Side-chain swaps in a nanobody designed against a DUF2513 domain-containing protein

Target, a DUF2513 domain-containing protein from Bacillaceae: MSMERDMELIRDLLIEFKGYQAGSSVTADDEKEDYHIYLLLEAGLIEAEIRNYMGGSRSFDNLHITTAGHDFIDAAKNETVWKKTKDVLKQKGVEISGVPIGVLKELLKTKMKEYIGLQ

Starting nanobody, numbered sequentially along the chain: QVQLQESGGGLVQAGGSLRLSCAASGSDIRPDIMGWYRQAPGKQRELVAHSTLGGTPTYADSVKGRFTISRDNAKNTVYLQMNSLKPEDTAVYYCNARIRVRDGLALLYWGQGTQVTVSS

Modelled complex:
Amino acid sequence: MSMERDMELIRDLLIEFKGYQAGSSVTADDEKEDYHIYLLLEAGLIEAEIRNYMGGSRSFDNLHITTAGHDFIDAAKNETVWKKTKDVLKQKGVEISGVPIGVLKELLKTKMKEYIGLQ
Amino acid sequence: QVQLQESGGGLVQAGGSLRLSCAASGSDIRPDIMGWYRQAPGKQRELVAHSTLGGTPTYADSVKGRFTISRDNAKNTVYLQMNSLKPEDTAVYYCNARIRVRDGLALLYWGQGTQVTVSS
């Protein structure tokens, strides 16, 4: 269970990190939070350097949001766009956490275009 | 943006004492944890001691009884009194500040480090 993707948490973490000063270092005490920060790094939505400490803890140093991360945030932070994106997936019987991030990014882009009147 | 500056390092004979200081500046944010880590060449950075707001300090087993951490919250300054120093205490000592942004997530700030060398 702790290894499952939670796309609501992905979205929320990215939005939160946008409010941090670029180059900040972050650490999570919660295993789920730590895993999702790693997922952001793996997906190329953030850049950071992982620092490991004796005792098994780690931090994510020199954290920056990438261009892809900013694009994701810009669409995903819009509650209407986010809801419509989830609705389309639900209509297809697909959980949002089961969708590749690249596909989710393109769907968010499409729903954002519809939202601002570009079809 | 919190900046940390360590001072008080140097060369000392085994059995001697040093007092390290670290002041946090540049923000009115009050760190929930301030402390000291150290790193010897070729080793991972390890916790030496940390102090919470109002809580009991935590120490690495290797320094218990010899090192004392104290904190002046009004100055956002943490101190490490190091007594009965041993050659194995030789390392770069880093000040650290942890600022909780919410439950389970924190920002970390590090000083640039101060060298402590304990000679036989």

All structures and binding effects were computational predictions, and none was measured by experiment.

1. Leu105Trp probably left the binder holding the target less tightly than the starting design, the first incumbent. In the binder's CDR3 loop, Leu105 had rested against target Ala28. Tryptophan instead reached target Leu13, Glu16 and Glu33 and hydrogen-bonded to Tyr20. The loss despite these contacts suggested that the large ring suited the site less well than leucine.

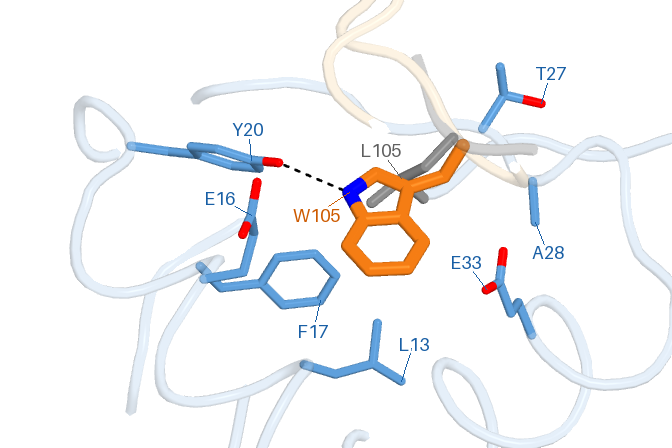
Leu105Trp near target Leu13, Glu16, Tyr20, Ala28 and Glu33, with the old side chain gray, the new one orange and target residues blue. Throughout, dashed lines are the polar contacts of just the one model drawn; some don't hold up in repeat predictions, and the text doesn't count them.

2. With Val101Arg + Leu105Val included, the binder was expected to fall far short of the incumbent. In CDR3, Val101 had grazed target Glu16 and Tyr20, while Leu105 had met Ala28. The candidate could not be placed reliably on the target, so neither the added charge nor the shortened side chain could be singled out.

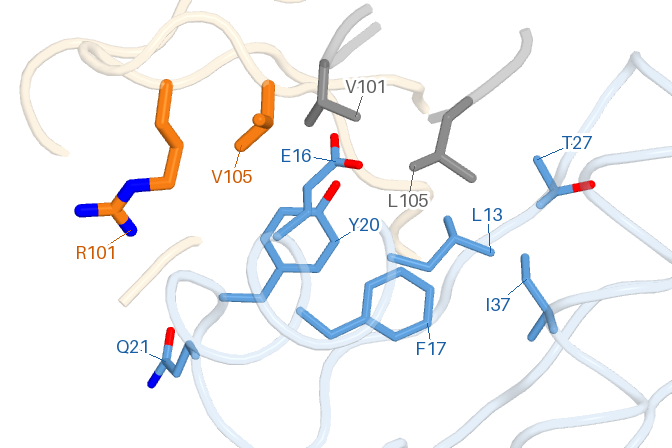
Val101Arg + Leu105Val, laid onto the earlier pose, near target Leu13, Glu16, Phe17 and Tyr20.

3. Binding was modelled for Leu108His, which weakened it. Leu108 of CDR3 had formed a backbone hydrogen bond with target Ser25 and lain against Thr27, both in a strand. Histidine replaced these contacts with a hydrogen bond to target Asp29, and binder Arg102 stopped packing against Glu16. The polar ring apparently disturbed the loop's seating along the strand.

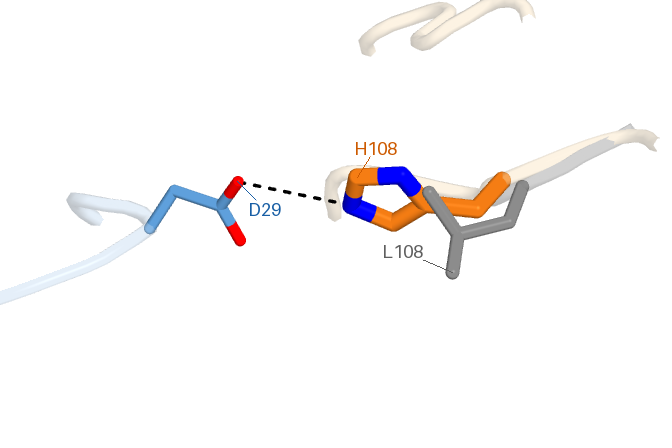
Leu108His near target Asp29, with the old binder laid onto the new pose.

4. The candidate Gly104Pro + Ala106Gly + Leu108Phe gave a large loss in predicted affinity. These CDR3 positions had formed backbone hydrogen bonds with target Asp29, Thr27 and Ser25, respectively. Proline lacks an amide hydrogen and glycine loosens a strand, so either might have upset the pairing, but no dependable structure emerged to check this.

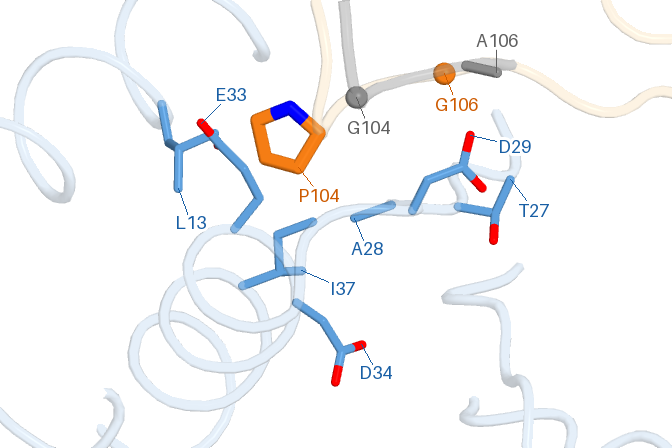
Gly104Pro and Ala106Gly, laid onto the earlier pose, near target Thr27, Ala28, Asp29 and Glu33.

5. The affinity of Arg102Phe + Leu105Phe was estimated to be far below the incumbent's. Binder Arg102 had formed salt bridges with the target's helical Glu16 and Glu33, which phenylalanine cannot do, and a ring also replaced the leucine beside target Ala28. The binding mode became uncertain, leaving the two effects unresolved.

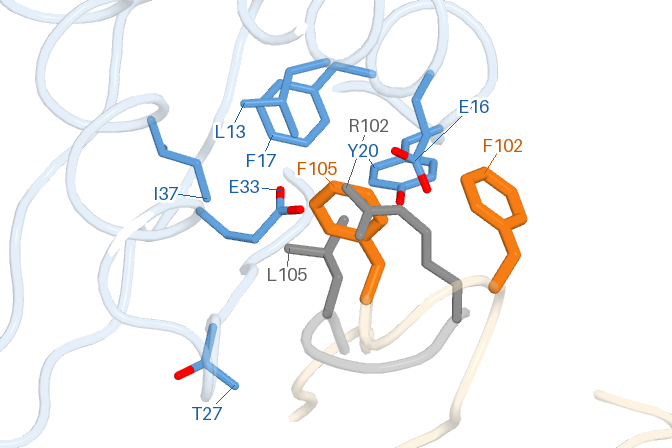
Arg102Phe + Leu105Phe, laid onto the earlier pose, near target Leu13, Glu16, Phe17 and Glu33.

6. Arg102Leu + Leu105Tyr + Leu107His was judged a much poorer binder in prediction. It removed the same positive charge, enlarged position 105 and made polar the CDR3 leucine that had leaned on target Tyr20. Any of these could have contributed, and no trustworthy complex was obtained.

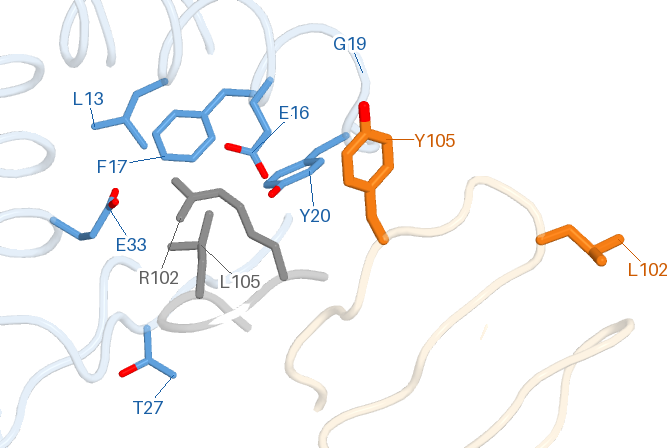
Arg102Leu and Leu105Tyr, laid onto the earlier pose, near target Glu16, Phe17, Tyr20 and Glu33.

7. Asp103Leu probably tightened binding, and this candidate became the incumbent. Neither side chain at this CDR3 position touched the target consistently, and binder Arg102 lost its salt bridge with target Glu16, so the contacts did not explain the gain. Removing a negative charge near an acidic surface may have helped.

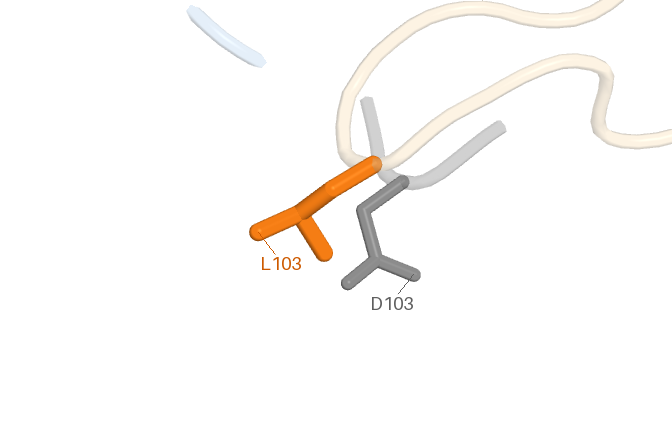
Asp103Leu, with no target residue close enough to be drawn.

8. With Leu107Trp in place, the binder was predicted to underperform the incumbent. Leucine had contacted target Tyr20, whereas tryptophan also spread over Phe17, Ser24, Ser25 and Val26. Binder Val101 shifted from target Tyr20 to Glu16, and Leu105 gained contact with Val26. The extra bulk may have displaced its neighbours without improving the fit.

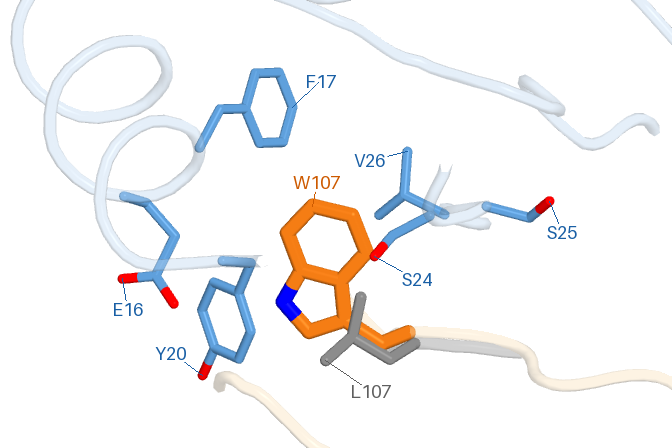
Leu107Trp among target Phe17, Tyr20, Ser24, Ser25 and Val26.

9. Modelling of Arg98Tyr + Leu105Asp showed binding to be greatly impaired. The first swap removed a CDR3 arginine that had formed a salt bridge with target Asp29, and the second put a carboxylate where leucine had met Ala28. Both made the loop more negative against an acidic target, a plausible cause, although the candidate's position could not be established.

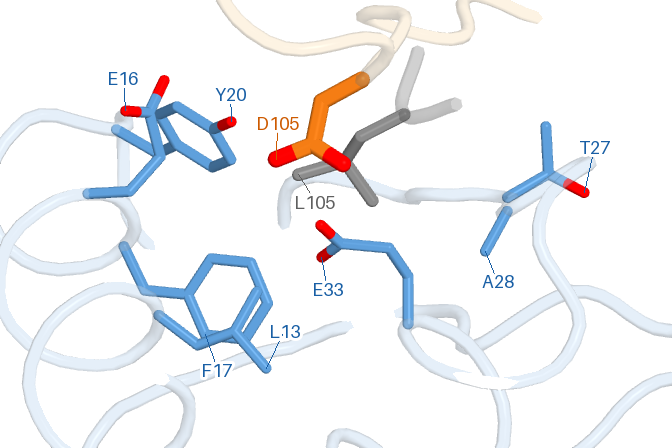
Leu105Asp, laid onto the earlier pose, near target Leu13, Glu16, Ala28 and Glu33.

10. The candidate Leu103Met + Leu108Met gained predicted affinity and took over as incumbent. Met103 brushed target Glu33, while Met108 kept leucine's backbone bond to Ser25 and its packing against Ser25 and Thr27. In the binder's framework, Gln44 hydrogen-bonded to the backbone of target Asn52, and Leu47 paired with Met54 and touched Gly55, although Arg45 stopped packing against Arg51. The gain may have reflected this resettling and could not be assigned to either methionine.

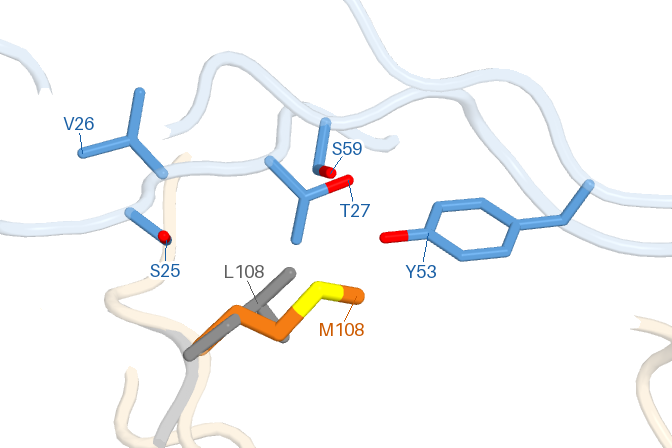
Leu108Met near target Ser25, Val26, Thr27 and Tyr53.

11. For Leu53Ser + Met103Gly + Met108Leu, estimated affinity lay far below the incumbent's, and the binding mode was poorly defined. Binder Leu53, in CDR2, had made no lasting target contact, and Met103 had only skimmed target Glu33. Since leucine had already served at 108, suspicion fell on the other swaps, perhaps through altered loop shape or flexibility.

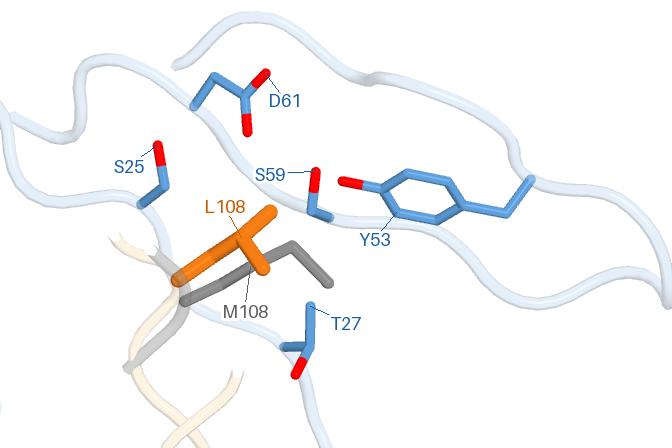
Met108Leu near target Ser25, Thr27, Tyr53 and Ser59.

12. Met103Leu + Ala106Thr + Met108Leu was rated a better binder in prediction and became the incumbent. Thr106 kept alanine's backbone bond with target Thr27 and added packing against it, while Leu108 retained its strand contacts. Leu103 now lay against target Asp12, Leu13 and Glu16, and Leu105 gained Leu13, Phe17 and Val26. The framework hydrogen bonds from Gln44 and Leu47 disappeared. Only Thr106 distinguished this design from candidate 7, which suggested that a β-branched, strand-favoring residue helped seat the loop.

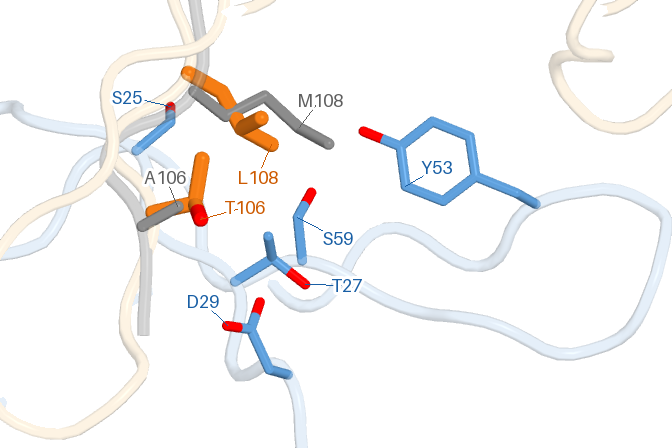
Ala106Thr and Met108Leu near target Ser25, Thr27, Asp29 and Tyr53.

13. Thr106Gly probably loosened binding. The backbone bond to target Thr27 survived, but the side-chain packing was lost, as was binder Gln44's contact with target Tyr53. A regained salt bridge between binder Arg98 and target Asp29 did not compensate, supporting the inference that threonine's packing and stiffness mattered.

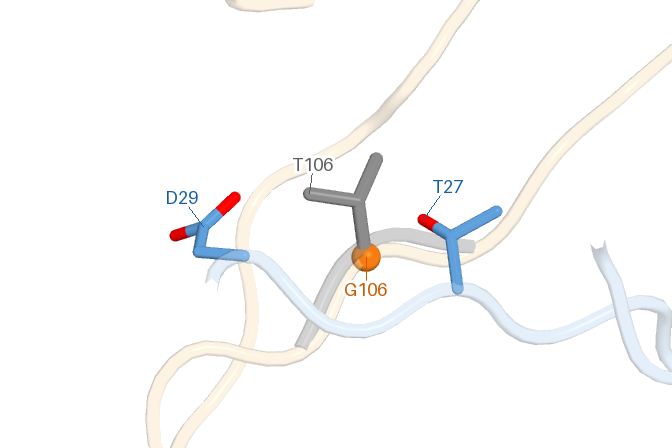
Thr106Gly beside target Thr27 and Asp29.

14. Carrying Leu103Asn + Leu108Glu, the binder was expected to trail the incumbent by a wide margin. Asn103 lost leucine's contacts with the target helix. Glu108 kept the backbone bond to target Ser25 but traded its packing for a salt bridge with Arg51 and a hydrogen bond to Tyr53, close to the like-charged Asp61. Binder Tyr37, Gln44 and Arg45 all lost contact with target Tyr53, though Arg102 regained its salt bridge with Glu33. The polar gains apparently could not repay the lost packing.

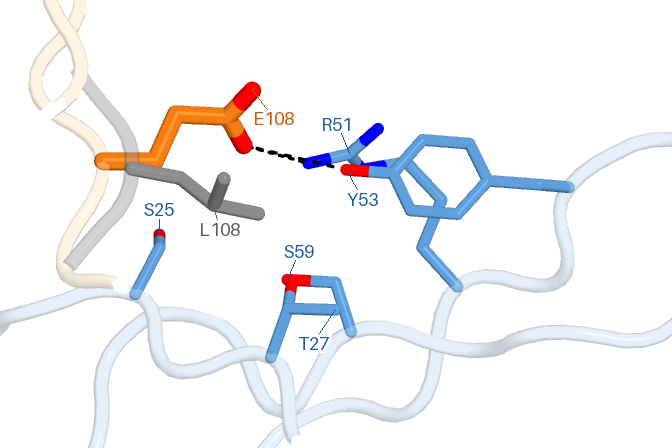
Leu108Glu near target Ser25, Thr27, Arg51 and Tyr53.

15. Gly104Tyr, when modelled, hurt binding. Tyrosine preserved the backbone bond to target Asp29 and touched Glu33, while binder Arg100 gained a salt bridge with Asp29 and Gln44 met target Asn52. However, binder Leu103 lost Asp12, Leu13 and Glu16 of the target, suggesting that a bulky side chain at 104 pushed its neighbour off the helix.

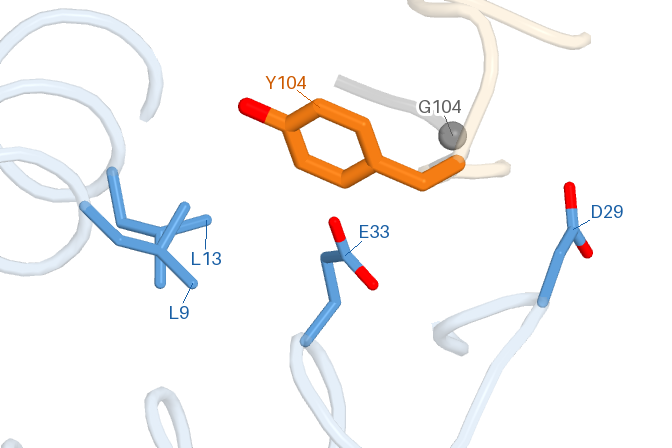
Gly104Tyr near target Leu9, Leu13, Asp29 and Glu33.

16. The candidate Gly104Lys + Leu105Trp suffered a steep drop in predicted affinity and could not be positioned with certainty. Binder Gly104 had bonded to target Asp29, and Leu105 had nestled among Leu13, Phe17, Val26 and Ala28. Enlarging each position separately had already been unfavorable, so crowding was a reasonable inference.

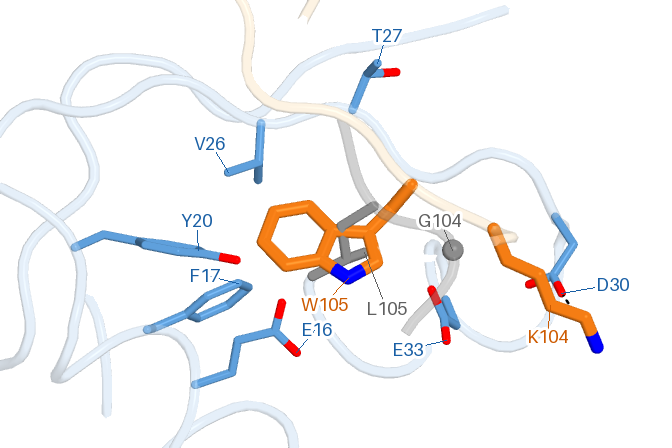
Gly104Lys + Leu105Trp near target Glu16, Phe17, Val26 and Glu33.

17. The affinity of Leu103Tyr + Gly104Ile + Leu105Trp was estimated to be much lower than the incumbent's. These swaps enlarged consecutive binder residues that had contacted the target helix, Asp29 and the hydrophobic site around Phe17. The loop may have been unable to accommodate them, but no reliable arrangement was found.

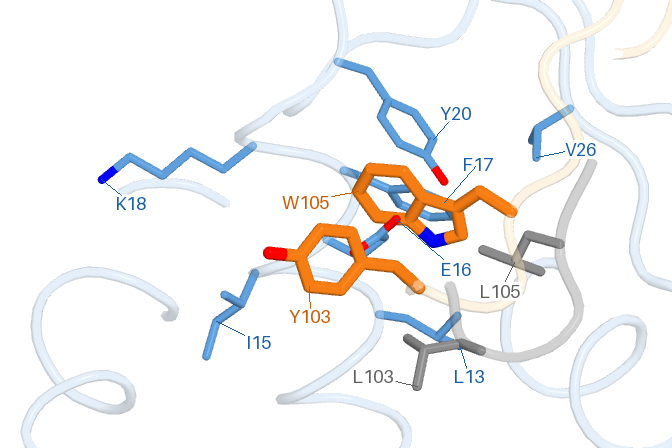
Leu103Tyr and Leu105Trp, laid onto the earlier pose, near target Leu13, Glu16, Phe17 and Tyr20.

18. Leu105Tyr + Leu107Phe was classed as a far weaker binder in prediction. Both binder leucines had touched target Val26, with Leu105 also reaching Leu13, Phe17 and Ala28, and Leu107 reaching Tyr20. The new complex was too uncertain to interpret, although the result echoed the losses with tryptophan at each position.

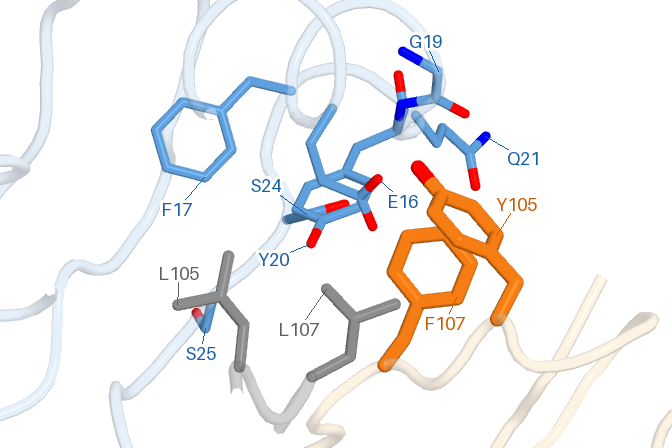
Leu105Tyr + Leu107Phe, laid onto the earlier pose, near target Phe17, Tyr20, Ser24 and Ser25.

19. Arg102Asn + Leu108Tyr probably reduced the binder's grip. Asn102 still touched target Glu16 but exchanged the salt bridge for hydrogen bonds, and Tyr108 kept leucine's contacts with Ser25 and Thr27. Binder Thr106 stopped packing against target Thr27, while Val101 gained Tyr20 and Gln44 gained Asn52. Either the lost charge or the larger ring could have been responsible.

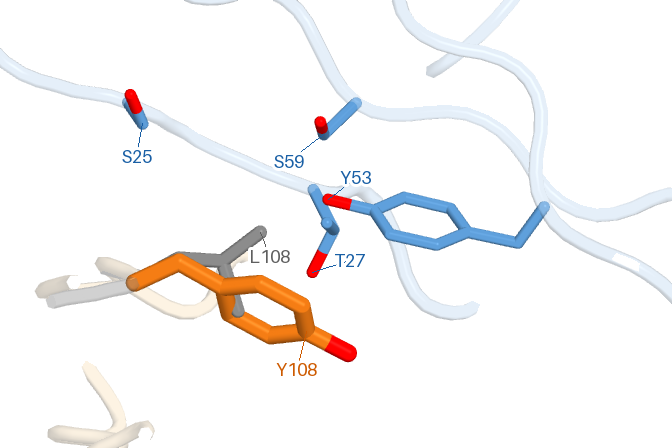
Leu108Tyr near target Ser25, Thr27, Tyr53 and Ser59.

The best design was candidate 12, which differed from the start by Asp103Leu + Ala106Thr. It was predicted to bind far better, with a confidently modelled interface.

Final nanobody: QVQLQESGGGLVQAGGSLRLSCAASGSDIRPDIMGWYRQAPGKQRELVAHSTLGGTPTYADSVKGRFTISRDNAKNTVYLQMNSLKPEDTAVYYCNARIRVRLGLTLLYWGQGTQVTVSS

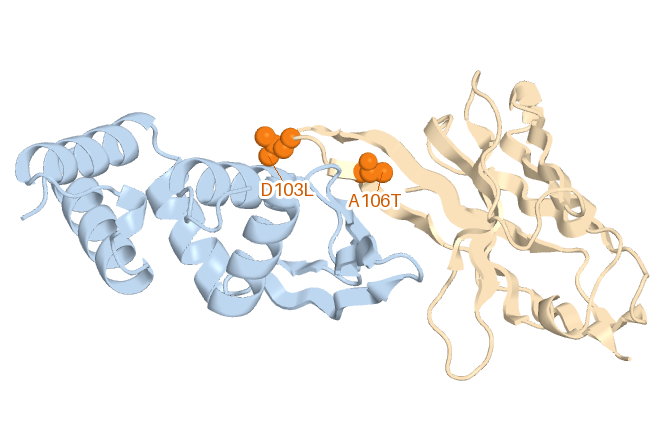
The final complex, with the target pale blue, the binder pale orange and the side chains that differ from the start as orange spheres.

The predictions favored a CDR3 that ran along the target strand, with binder positions 104, 106 and 108 forming backbone bonds to target Asp29, Thr27 and Ser25. Glycine was preferred at 104 and threonine at 106, while 108 suited leucine or methionine. Leucine at 105 filled the site formed by target Leu13, Phe17, Val26 and Ala28, and leucine at 107 covered Tyr20 and Val26. Against the target helix, the favored design placed leucine at 103 and arginine at 102, paired with Glu16, although the arginine was never tested in isolation. Binder framework residues Tyr37, Gln44, Arg45 and Trp110, none of them varied, surrounded target Tyr53, with Arg45 and Glu46 meeting Met54.

The predictions argued against aromatic bulk at binder positions 104, 105 and 107, aspartate at 103, glycine at 106 and histidine at 108. Evidence against acidic residues at 105 and 108 came only from combined swaps. Overall, they favored moderately sized aliphatic side chains on an intact backbone pairing over additional contacts that disturbed it.